# Substitutions in a minibinder against citrate lyase holo-[acyl-carrier protein] synthase

The starting design was a 70-residue minibinder with four strands and a helix, modelled against citrate lyase holo-[acyl-carrier protein] synthase from Bombilactobacillus bombi.

Target: MVKNIFTSGLEQSITDILASRDRRVAIQHQILQTYPHQTLVDIKLNIPGPIKNNSALHKLFTAGYQRLENFLGTDIKVILEDNLPTGNEAFLICSQSAEVIKRQTVVFEERDPLGRLFDLDVLSTTNLRAISRSDLDLPMRKCFLCQRPAKECARSRRHSVSELQNAISRLYQQEFQIKE

Starting binder: VDDRYIILYLFYDNGGSYKLTRDKETGKLTYEPFNPDEEDFDDVPDDNIFILDGDEFEKILREIKNQQEF

Computed backbone of the complex, before any changes:
């Protein structure tokens, strides 16, 4: 039996989510203004449902985030780490080009056991919006539950919020070997 | 991209598809149905796509109504 990890945490309203988007953009701009020759990596999770953070989700973020830092190597500097009701997020800078970093982040998203849960944006002063996978001729992000593009699954409503949440709860149990 | 408006794409897991628009200048929220097969949905950033259950969708509609009362 898989324990549901979405039973605790503060439910986030659409107003809360929109405010977090404004905050994210402001932070991204401030970082790129301060470090105009660096590449910015904005690290966050894709969490379905109104609970965007709790202790279990934070543990998932921390585990994947630590592996991502190791994967990216020693040429990174942590600028800000957020553990907010609207989600976990981290902002890193590094000296490698945005294209190199984007390719590495896509490898992490595709290969790490938690990779499909992560949404990794890569920005620079030459690209004030995040570099897309299509900019580099890379395949679209895959659905958490199947081999289809995530957008196709969303468009077709192939998976419910409950199904996606259950899949994340199973991933938590697998990652941490949780006993009942 | 557009500094004035934020557009979120909401997929109700038991029903329709909607665009939620916030005007950053006024703070007003509006929503309208859309057809993802008839628009350039594939270009939408993943961060702006939400899969919602019915309870979430009803809360969003209530927030929009309450905003219009102030």

The binder's strands covered the target's helical Ile14, Ile17 and Leu18 and reached Ala154 and Arg157. An acidic binder loop faced the target's Arg24, Lys44, Arg141, Lys151 and Arg155.

All structures and outcomes here come from computation, not from binding measurements. Each mutant was compared with its parent, the best design so far. Substituted residues belong to the binder, and their contact partners to the target.

## Asp43Glu/Asp53Asn

Both positions lay in loops, with Asp43 grazing Lys151 and Asp53 resting on Val161. The pair was predicted to be neutral and was not kept. Glu43 stayed peripheral and Asn53 still met Val161, suggesting that this contact needed no charge.

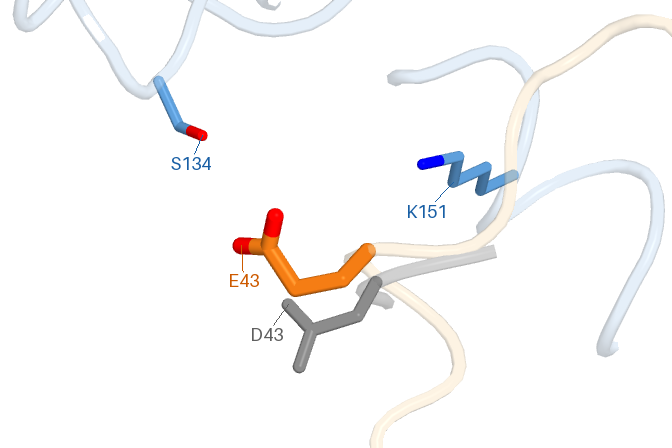
Asp43Glu near target Ser134 and Lys151, with the old side chain gray, the new one orange and target residues blue. Here and below, any dashes link polar atoms that lie close in one sampled model; the text counts only contacts that most of the models share.

## Ile51Leu/Glu56Asp

Ile51, in the fourth strand, contacted Ala154, while helical Glu56 lay against Gly49 and Pro50. This mutant scored level with the parent, which stayed. Leu51 preserved its contact, whereas the shorter Asp56 lost touch with the target at no apparent net cost.

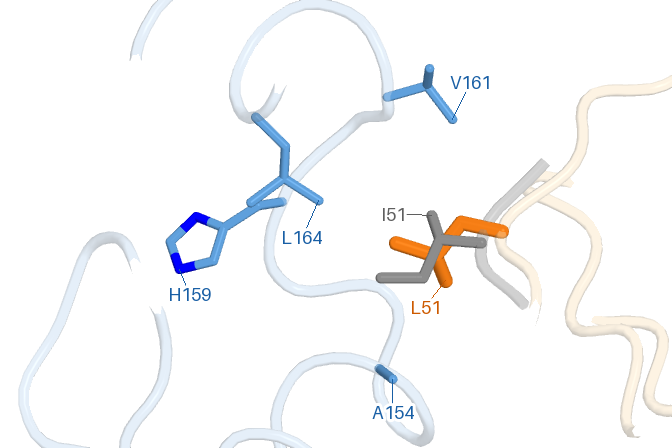
Ile51Leu beside target Ala154, His159, Val161 and Leu164.

## Tyr12Gln/Glu56Ile

Tyr12, in the first strand, only brushed Arg157, and Glu56 sat on Gly49 and Pro50. The mutant underperformed badly in silico and was dropped. Gln12 made a backbone hydrogen bond to Arg157, and Ile56 retained Pro50, so the contacts hardly explain the result. Losing an aromatic ring or putting a branched residue in the helix may have disturbed the binder's fold.

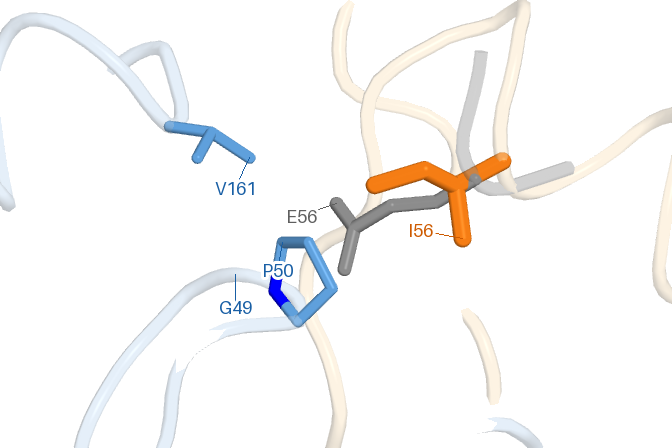
Glu56Ile with target Gly49, Pro50 and Val161.

## Phe11Ala/Arg22Tyr

On the first strand, Phe11 covered Ala154 and Arg155. On the second, Arg22 touched Leu18 and formed a salt bridge with Asp22. The combination was computed to be unfavorable and was set aside. Ala11 scarcely reached the target, and Tyr22 kept only Leu18. Lost packing at position 11 is a plausible cause, though neither substitution was tested alone.

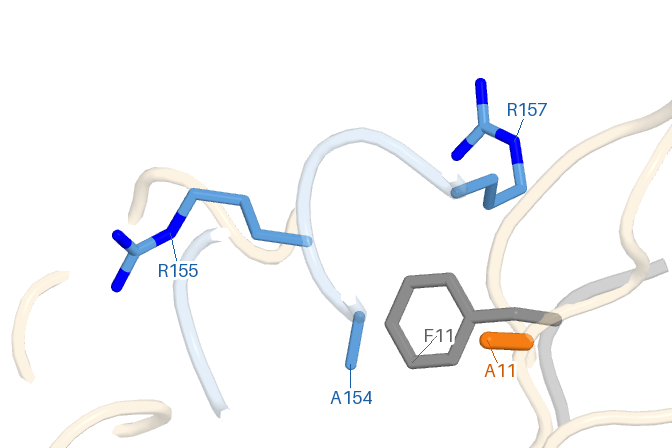
Phe11Ala facing target Ala154, Arg155 and Arg157.

## Val1Gln/Asp2Leu/Asp3Pro

At the N-terminus, Val1 skimmed Arg129, and neither aspartate had a steady partner. This mutant outperformed the parent in silico and replaced it. Leu2 settled on His29 and Pro3 on Val25, with Gln1 just reaching His29. Nonpolar side chains probably let the idle tail extend the interface along the target helix.

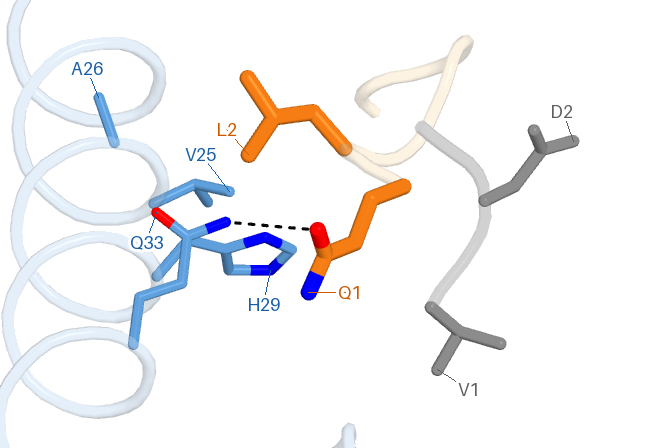
Asp2Leu and Val1Gln near target Val25, Ala26, His29 and Gln33, with the old binder laid onto the new pose.

## Lys24Gln/Asp42Trp/Glu63Phe

Two loop residues formed salt bridges, Lys24 with Asp22 and Asp42 with Arg155. Asp42 also contacted Met140 and Lys151, while helical Glu63 hydrogen-bonded to Ser13 and Ile14. The predicted effect was neutral, leaving the parent in place. Trp42 spread across Met140, Lys151, Glu152 and Arg155, Phe63 lay on Ile14, and Gln24 barely met Asp22. Added packing may have offset the lost polar bonds.

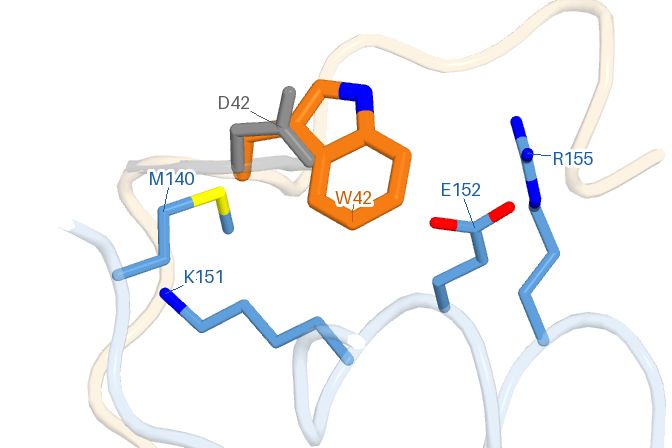
Asp42Trp among target Met140, Lys151, Glu152 and Arg155.

## Leu2Phe/Asn48Arg/Lys59Tyr

Leu2 rested on His29, loop residue Asn48 hydrogen-bonded to Arg21, and helical Lys59 paired with Glu11. The mutant scored about the same as the parent and was not adopted. Phe2 reached Ala26 as well as His29, but Arg48 put positive charge beside Arg21, and Tyr59 had no stable partner. Gains and losses perhaps cancelled.

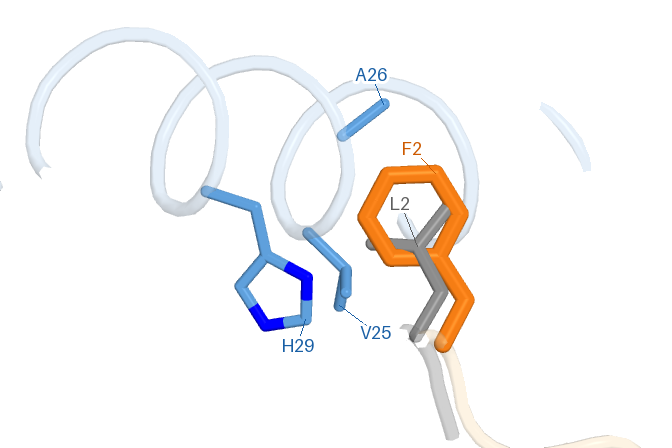
Leu2Phe alongside target Val25, Ala26 and His29.

## Leu2Asn/Asp42Glu/Asp47Leu

Leu2 contacted His29, and Asp42 bridged to Arg155. Asp47, also in the acidic loop, paired with Arg24 and Lys44, despite lying near Asp119 and Asp121. The set was predicted to be strongly deleterious and was discarded. Asn2 left His29, Glu42 retained only a backbone bond to Lys151, and Leu47 lay against Arg21 and Lys44 without balancing their charge. Losing tail packing and several salt bridges together probably explains the decline.

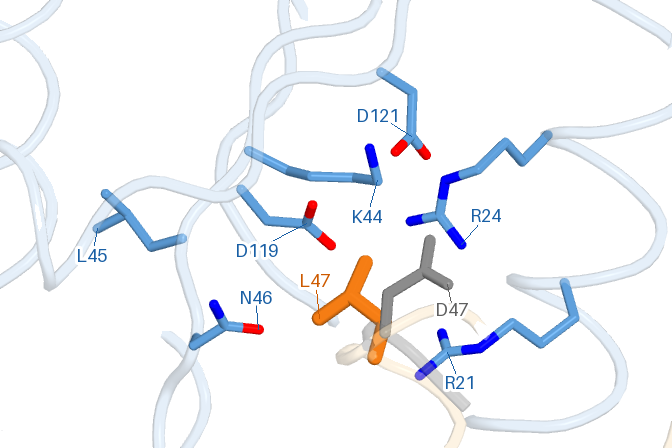
Asp47Leu amid target Arg21, Arg24, Lys44, Leu45, Asn46, Asp119 and Asp121.

## Phe11Leu/Phe57Gln

Phe11 lay on Ala154 and Arg155, while helical Phe57 had no lasting target contact. This mutant scored above the parent and took its place. Leu11 met Ala154 and Arg157, and the binder's Leu10 and Leu20 gained contacts with Ile14 and Leu18, respectively. Leucine may have let the sheet sit closer while supplying bulk that alanine lacked. Gln57 stayed off the target but could have contributed indirectly.

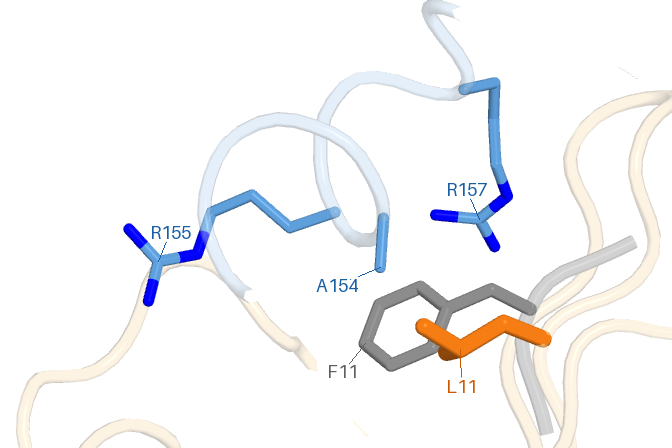
Phe11Leu next to target Ala154, Arg155 and Arg157.

## Asp53Pro/Glu56Gln

By now Asp53 only grazed Val161, and Glu56 sat near the like-charged Glu11. The pair was computed to be favorable and was carried forward. Pro53 nestled against Pro50 and Val161, while Gln56 touched Pro50 and hydrogen-bonded to Glu11. The ring likely suited this nonpolar patch, and the amide replaced a repulsion with a bond.

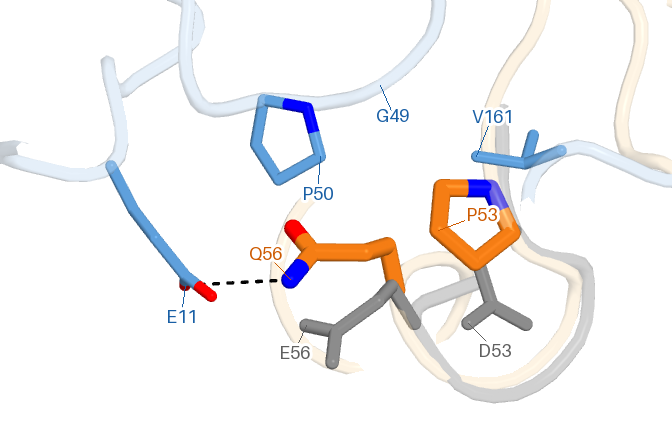
Asp53Pro and Glu56Gln with target Glu11, Gly49, Pro50 and Val161.

## Asp13Asn/Asp42Leu/Val44Gln

Asp13, in a turn, contacted Ser160 and Val161 and hydrogen-bonded to the latter's backbone. Asp42 and Val44 made backbone bonds to Lys151, with Asp42 also bridging to Arg155. The mutant scored far below the parent and was rejected. Both bonds to Lys151 survived, but the salt bridge vanished and Asn13 lost its hold on Ser160 and Val161. Because the Trp42 mutant had tolerated losing that bridge, Asp13Asn is a reasonable suspect.

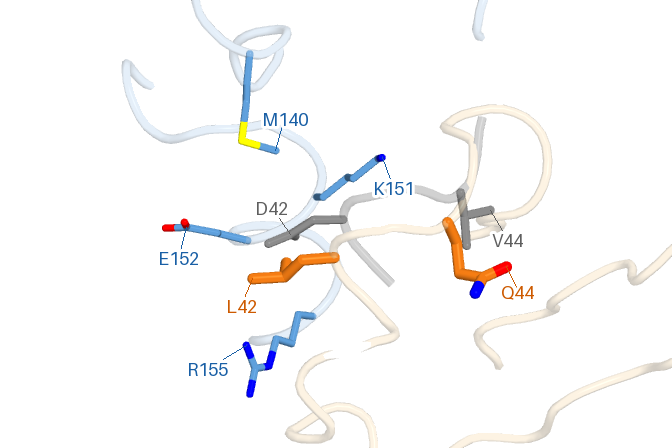
Asp42Leu and Val44Gln beside target Met140, Lys151, Glu152 and Arg155.

## Ile6His/Leu8Tyr/Ile49Gly

All three were strand positions: Ile6 lay on Arg21 and Asp22, Leu8 on Leu18, and Ile49 on Lys151. These substitutions were computed to be highly unfavorable and were not retained. His6 barely reached Asp22, Gly49 in the binder lost contact, and Tyr8 met Leu18 and Arg21. The binder's Leu20 also came off Leu18. Reduced packing and a flexible glycine may have loosened the sheet.

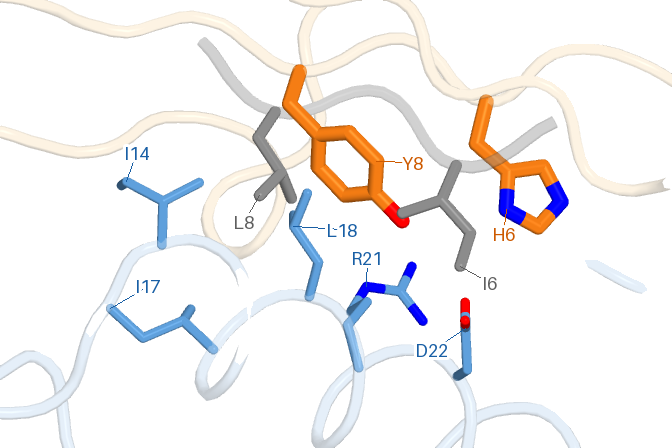
Leu8Tyr and Ile6His opposite target Ile14, Ile17, Leu18, Arg21 and Asp22.

## Leu20Phe/Lys24Met/Asp37Glu

Leu20, in the second strand, spanned Ile14 and Leu18. In the loops, Lys24 paired with Asp22 and Asp37 with Arg155. This mutant underperformed by a wide margin in silico, so the parent stood. Phe20 made no steady contact, and both salt bridges disappeared. The ring may have fitted poorly where leucine had served, although the lost bridges could share the blame.

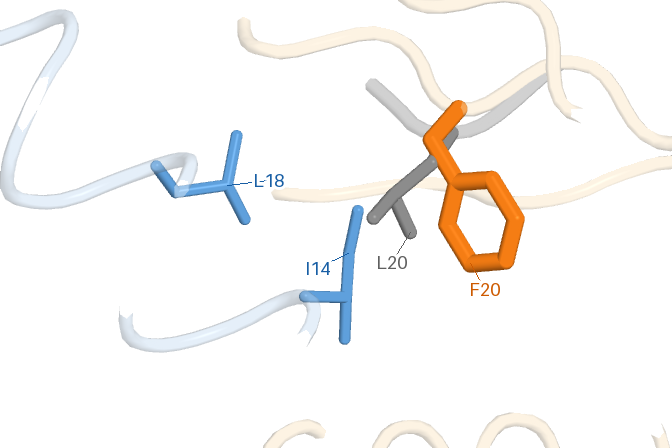
Leu20Phe near target Ile14 and Leu18.

## Gly16Asp/Ile51Leu

Gly16, in the second strand, bonded through its backbone to Arg157. Ile51 contacted Ala154 and Leu164 and shared a backbone hydrogen bond with Gly49. The changes were predicted to be neutral and were left behind. Both backbone bonds persisted although Leu51 lost its packing, suggesting that the main chain mattered more here.

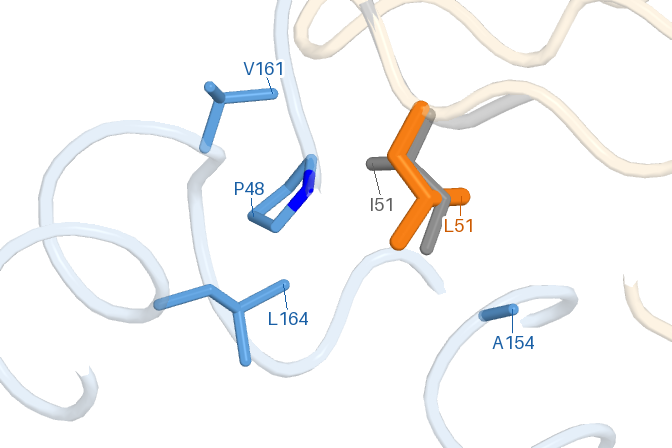
Ile51Leu with target Pro48, Ala154, Val161 and Leu164.

## Arg22Ala/Asp37Asn/Phe50Leu

Arg22 now touched only Leu18, Asp37 bridged to Arg155, and fourth-strand Phe50 lay on Ile17 and Lys52. The trio was predicted to be beneficial and became the parent. Ala22 kept Leu18 and Leu50 kept Ile17, while Asn37 gave up its salt bridge. The binder's Ile6 gained Leu18 and its Leu8 gained Ile17, so smaller side chains may have let the sheet settle onto the helix.

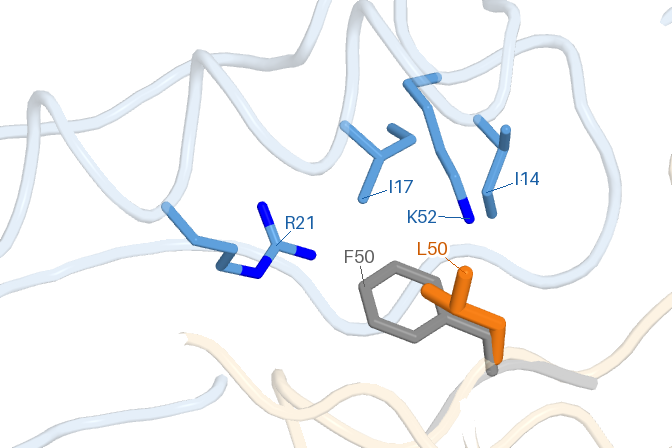
Phe50Leu beside target Ile14, Ile17, Arg21 and Lys52.

## The resulting design

That mutant was the best overall, scoring far above the start with a confidently predicted interface. It carried Val1Gln/Asp2Leu/Asp3Pro, Phe11Leu/Phe57Gln, Asp53Pro/Glu56Gln and Arg22Ala/Asp37Asn/Phe50Leu.

Final binder: QLPRYIILYLLYDNGGSYKLTADKETGKLTYEPFNPNEEDFDDVPDDNILILPGDQQEKILREIKNQQEF

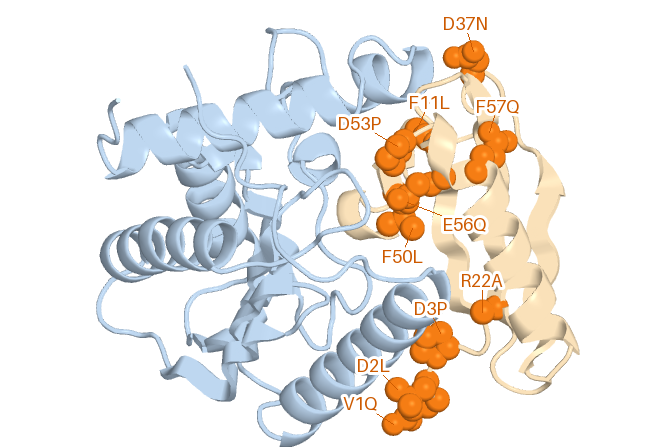
The final complex, with the target pale blue, the binder pale orange and side chains that differ from the start as orange spheres.

## What this target wants from a binder

Substitutions came in groups, so these preferences are inferences. The predictions favor aliphatic side chains at binder positions 6, 8, 20 and 50 over the target's Ile14, Ile17 and Leu18, and leucine at 11 against Ala154. Around the edges, they favor nonpolar residues at 2 and 3 for His29 and Val25, proline at 53 for Pro50 and Val161, and a neutral amide at 56 near Glu11.

They also favor keeping the binder's Tyr12, Asp13 and Ile49, its backbone bonds to Lys151 and Arg157, and aspartates at 42 and 47 facing the basic patch. Best avoided are aromatics at binder positions 8 and 20, too little bulk at 11 or 49, and the removal of several salt bridges at once.